Engineer: What is the target?

Analyst: A mechanosensitive ion channel family protein from Bacteroidota, possibly just one domain of it. The site lies on helices and mixes charged, polar and hydrophobic side chains.

Engineer: The target sequence is: MASGVLIIFFKPFKIGDSIVTQGYKGTVKEIQIFNTILTTLDNRIVIIPNGAVMNGPIENLSANEVRKVPMTFGIGYPDDIDKARAVINQVADSCPHIDHNQAIDILVSELADSSVNFTVRPWCKTEDYWKVHFYMQEHVKKAFDKEGIGIPYPQMDVHLNKIN

The starting binder is a nanobody: QVQLVESGGGLVQAGGSLRLSCAASGSSVYINKVGWYRQAPGKQRELVAAIRYGDITDYADSVKGRFTISRDNAKNTVYLQMNSLKPGDTAVYYCNLERYISSGKENYWGQGTQVTVSS

Folding the sequences together gives this model.
């Protein structure tokens, strides 16, 4: 009872917020006296005792009016990093839901097994998060194809020995 | 090197039409922002129209409904179709390409093409 009252009065989250708690990610459907009820992205119900919710960290994905949209895009090792960055910038500039008053992180973040990875983190209104995510995924793919930037498959070097 | 070559300017009577072309080399019109600016004698250079990735266009209020910017990605060329021309449209028209570089943006300009609209 005490934990449910704390949630209702202090509102670390509210009905409709997307949160992560106790290893579950979902939208708050209901806050009851003893439980918090989440709906997952695939529409399952998760019932979590309020004591457990209040005893651990709560990530509220909806509390701020604006948020970053973290994404990763990989290019081939032979591809031009500066060209790829420029293409990602231009695609981001074309997205109506990105907050163009804030700088966008477009950084080489990893030299991975078969790719050079960019971390891309534009800002947007929280309600536009998935609009930005899906726009960037589709249009970066299209722009990379048109500009000749490779999106790599797993790569390996094969050394063949001729036996005679 | 990025080079921009404008063409299609000339003398036309009021109410007439012209189509300007900006042929780009050394950089893509598909991905980059390309625009038309104009400068009349004694005036500052002003944006007329721009097109960027996703076919997103922007027009000065003075030309909306009369001018249309478009591009042909295969020819790497941007066009400005100018209809219902007025004497006030008389200016040198410049093509601009804006490209991202490592730490910012870089602008490239053509030599300009004269458009003269007579009464």

Analyst: Numbering is sequential along each chain, with no antibody scheme. The site spans target residues D82 to S94 and Y135 to E147. All structures and outcomes here are modelled predictions, unverified by measurement.

Engineer: Binder Y30, in CDR1, rests against target K146. Would predicted binding be better or worse after Y30F?

Analyst: Neither, it should be similar. F30 keeps K146 and also meets target A143 and E147, so the hydroxyl seems dispensable. The working design stays the starting one.

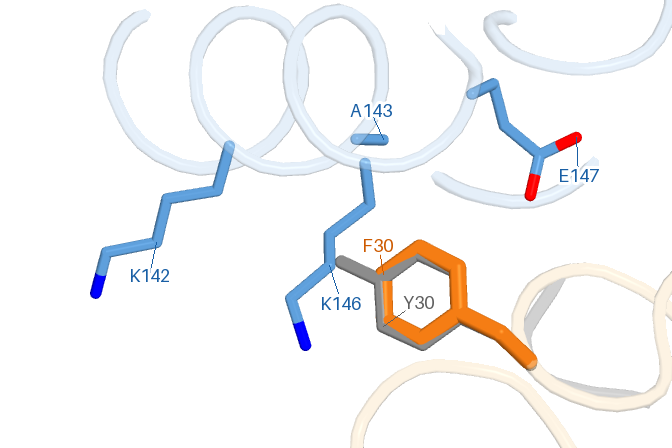
Y30F near target A143, K146 and E147, with the old side chain gray, the new one orange and target residues blue. The close-ups each come from a single predicted structure, whose polar contacts are dashed; the text goes by what most predictions agree on, which may be fewer bonds.

Engineer: Binder S28 hydrogen-bonds to target E147, and binder R52, in CDR2, to target D93's backbone. Is S28Y+Y30Q+R52V likely to make the binder stickier?

Analyst: No, likely far less sticky, with no reliable placement on the target. Losing two hydrogen-bonding side chains and a ring could explain it, but their effects can't be separated.

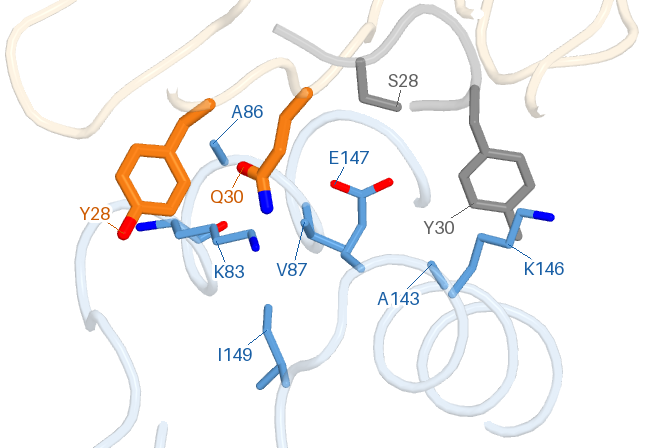
S28Y and Y30Q, overlaid on the earlier pose, near target V87, K146 and E147.

Engineer: Binder E98, in CDR3, only grazes target Q90. Does E98F render the binder less effective in the predictions?

Analyst: No, more effective, and it becomes the working design. The backbone of F98 hydrogen-bonds to Q90, and binder S102 gains contact with target D82. The ring may settle the loop, and shedding a negative charge near target D93 may help.

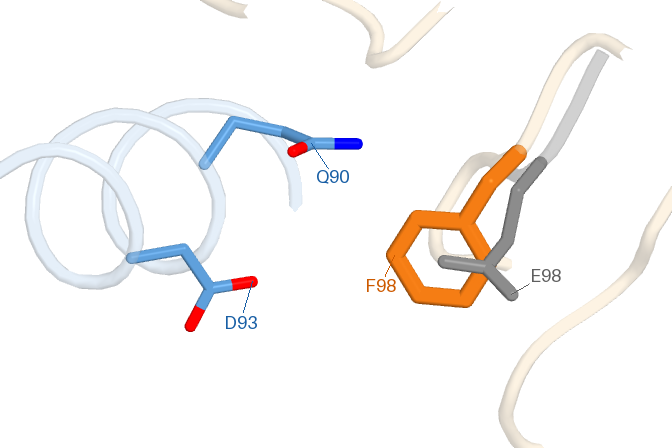
E98F beside target Q90 and D93.

Engineer: Binder G54, in CDR2, has no consistent target contact. Does predicted binding survive G54A intact?

Analyst: No, it weakens. A54 brushes target Y135 and H139, while binder S28 loses its bond to target E147. The methyl may nudge the pose, though the cause is uncertain.

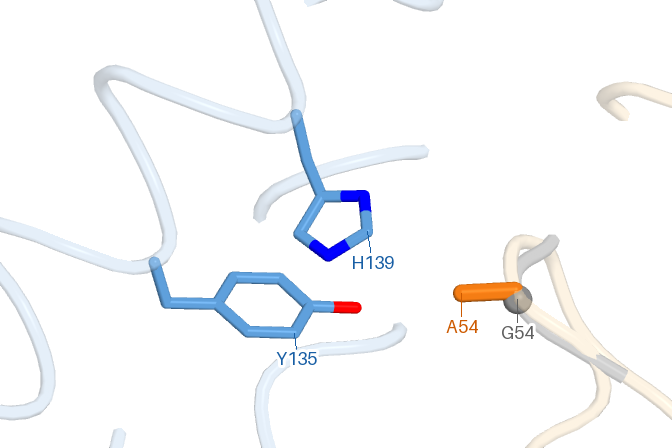
G54A beside target Y135 and H139.

Engineer: Binder R99, in CDR3, lightly touches target Q90. What is the expected outcome of Y30F+G54A+R99E?

Analyst: Probably greatly diminished binding. F30 stays on target K146, A54 skims target Y135 and H139, E99 still grazes Q90, and binder S28's bond disappears. Those contacts resemble G54A alone and don't explain so large a drop.

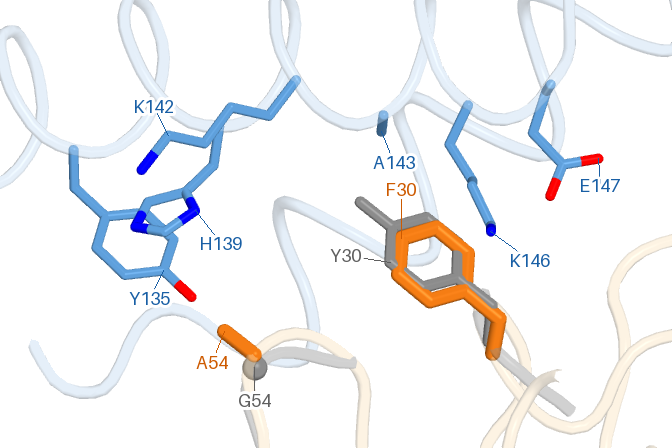
Y30F and G54A near target Y135, H139, K146 and E147.

Engineer: Would predicted binding be better or worse after R99E alone, given that arginine's light contact?

Analyst: Far worse, apparently, with no dependable pose. This swap is enough to do serious harm. Reversing the charge may repel the site's acidic residues or unsettle CDR3.

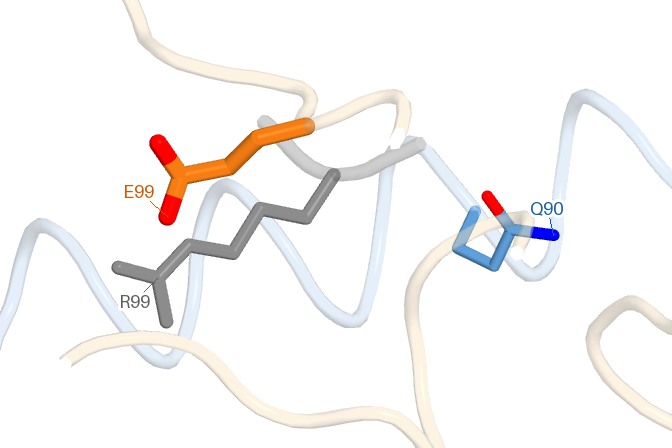
R99E beside target Q90.

Engineer: Binder N32, in CDR1, hydrogen-bonds to target Q90. Is N32S likely to make the binder stickier?

Analyst: No, likely much less sticky, and its position becomes uncertain. Serine can form hydrogen bonds, but is presumably too short to replace the amide here.

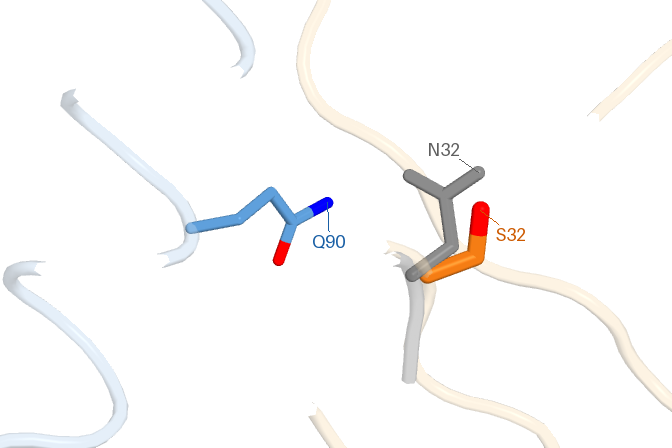
N32S beside target Q90.

Engineer: Binder Y53 lies against target V91, S94, H139 and A143, hydrogen-bonding to H139's side chain and backbone. Binder Y100 covers target A86, N89, Q90 and D93, hydrogen-bonding to D93, whose backbone binder R52 holds. Does R52K+Y53F+Y100I render the binder less effective?

Analyst: Yes, far less effective by prediction, with no credible pose. Both tyrosine hydroxyls and arginine's guanidinium go at once, which plausibly strips away polar anchors. No single swap can be blamed.

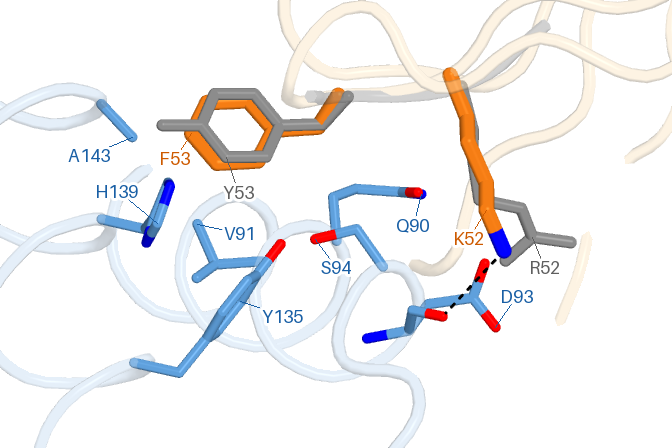
R52K and Y53F near target D93, S94 and H139.

Engineer: Binder F98 bonds to target Q90 through its backbone. Does predicted binding survive F98Y intact?

Analyst: No, it weakens sharply. Y98 keeps that bond, so the contacts offer no explanation. Perhaps the extra hydroxyl fits poorly where the ring sits.

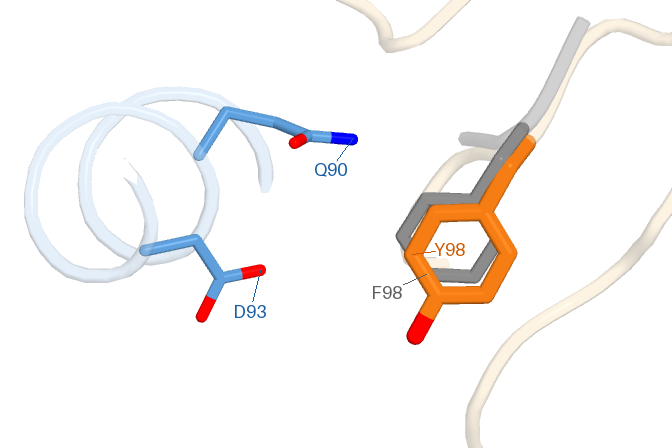
F98Y beside target Q90 and D93.

Engineer: Binder I56, in CDR2, leans on target S94, while binder I101 has no lasting target contact. What is the expected outcome of I56V+F98E+I101T, which restores the original glutamate?

Analyst: Probably much diminished binding. The shorter V56 hardly reaches S94, T101 stays clear, and binder S102 leaves target D82. E98 retains the backbone bond to target Q90, so that bond doesn't require phenylalanine. Undoing the earlier gain probably contributes, but three swaps are mixed.

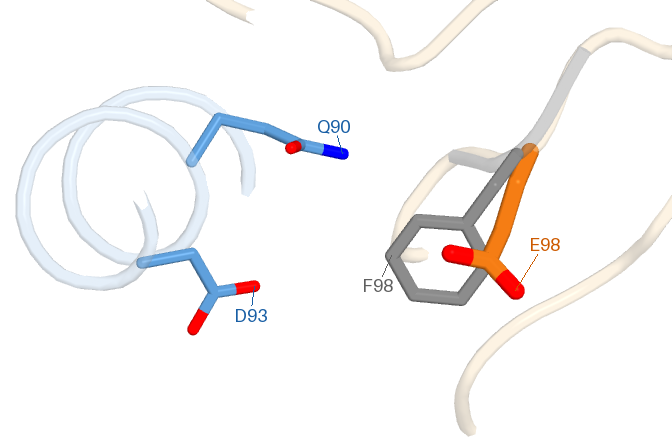
F98E beside target Q90 and D93.

Engineer: Would predicted binding be better or worse after S28T+I56V+F98E, touching the binder's contacts with target E147, S94 and Q90?

Analyst: Much worse, apparently, without a trustworthy pose. It shares I56V and F98E with the previous variant, which casts suspicion on that pair and leaves S28T unjudged.

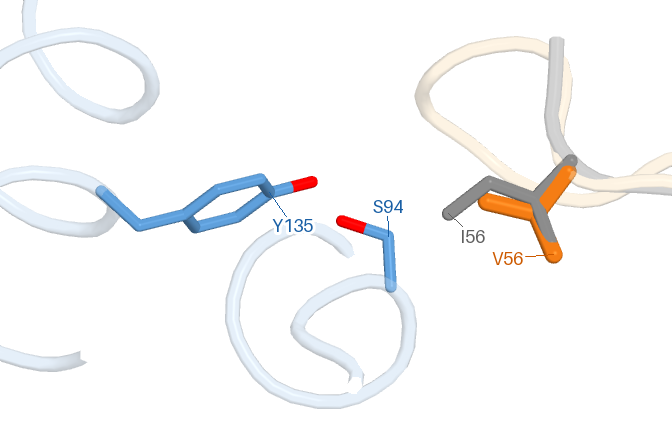
I56V, overlaid on the earlier pose, near target S94 and Y135.

Engineer: Is N32I+Y53R+Y100L likely to make the binder stickier? The old residues hydrogen-bond to target Q90, H139 and D93, respectively.

Analyst: No, likely far less sticky, with no settled placement. Isoleucine and leucine side chains can't hydrogen-bond, and arginine may fit poorly against target V91 and A143. Any of these could matter.

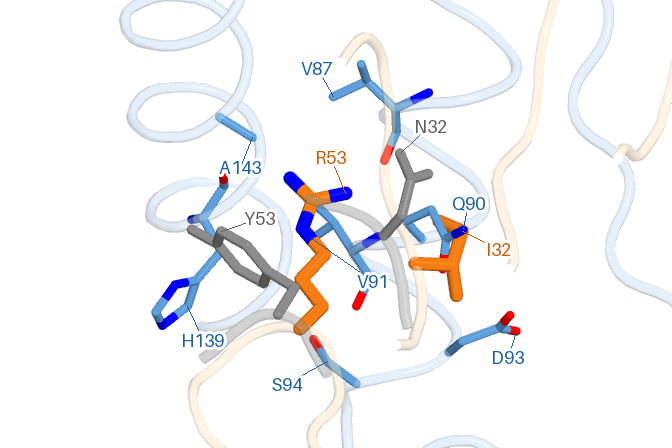
N32I and Y53R, overlaid on the earlier pose, near target Q90, V91 and H139.

Engineer: Binder I31 nestles against target V87, Q90 and E147, with binder Y30 on target K146 and binder Y100 at target D93. Does Y30E+I31H+Y100Q render the binder less effective?

Analyst: Yes, predicted to be far less effective, and no convincing pose emerges. Together the swaps trade broad nonpolar surfaces for polar groups, probably at the cost of close packing.

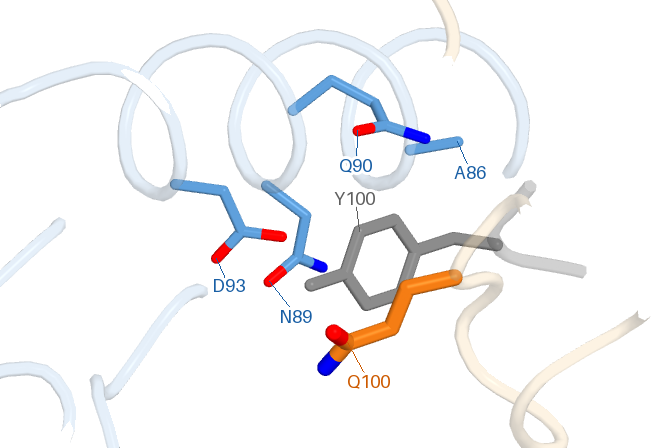
Y100Q, overlaid on the earlier pose, near target A86, N89, Q90 and D93.

Engineer: All three binder residues I31, R99 and Y100 touch target Q90. Does predicted binding survive I31Y+R99D+Y100H intact?

Analyst: No, it weakens greatly, and the pose is unresolved. The acid at 99 echoes R99E, though a bulkier residue at 31 or a smaller ring at 100 could also hurt.

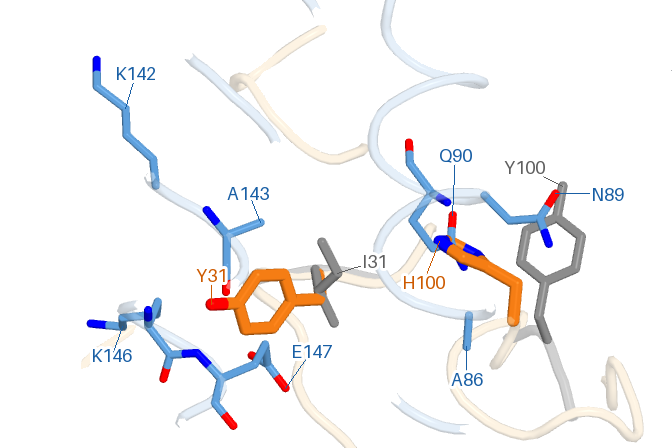
I31Y and Y100H, overlaid on the earlier pose, near target N89, Q90 and E147.

Engineer: Binder D58, in CDR2, has no regular target contact, like G54, while Y30 rests on target K146. What is the expected outcome of Y30F+G54A+D58E?

Analyst: Probably improved binding, and it becomes the working design. F30 keeps K146, A54 brushes target Y135 and H139, and E58 stays off the target. Binder R52 now lies against target D93, although binder S28 loses its bond to target E147. E58 might help position R52, but D58E is never tried alone, so the credit belongs to the combination.

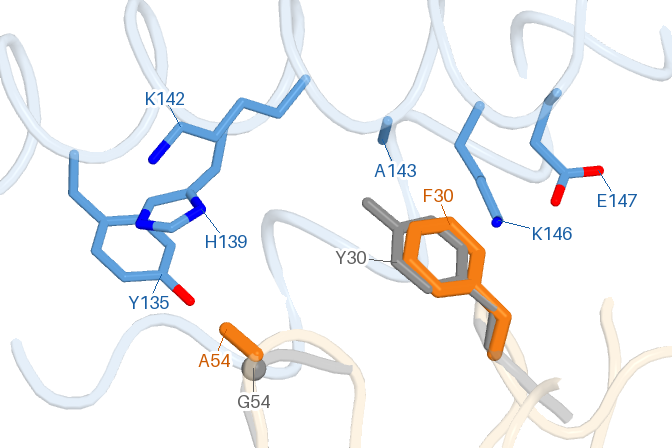
Y30F and G54A near target Y135, H139, A143 and K146.

Engineer: Which design is best overall?

Analyst: That one, Y30F+G54A+D58E+E98F. It is predicted to bind far better than the start, with moderate confidence in the interface. Its sequence is: QVQLVESGGGLVQAGGSLRLSCAASGSSVFINKVGWYRQAPGKQRELVAAIRYADITEYADSVKGRFTISRDNAKNTVYLQMNSLKPGDTAVYYCNLFRYISSGKENYWGQGTQVTVSS

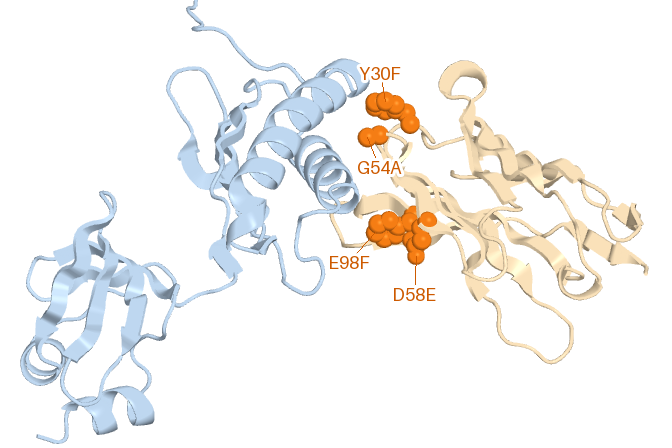
The whole final complex, target pale blue and binder pale orange, with side chains that differ from the start as orange spheres.

Engineer: So what does this target want from a binder?

Analyst: The predictions favor surrounding target Q90 with binder I31's hydrophobic side chain, N32's amide and the backbone at 98, where phenylalanine beats glutamate and tyrosine. They favor binder tyrosines at 53 and 100, which both pack and hydrogen-bond, at target H139 and D93 respectively, and binder R52, which ends up salt-bridged to D93. Support for I31, R52 and those tyrosines comes only from contacts and combined swaps.

At the edges, either tested ring at binder position 30 suits target K146, binder I56 covers target S94 and binder S102 meets target D82. Binder S28's bond appears expendable, and A54 is favored only alongside F30 and E58. The predictions disfavor shortening N32, replacing several anchors at once, or putting an acid at 98 or 99, however slight their contacts look.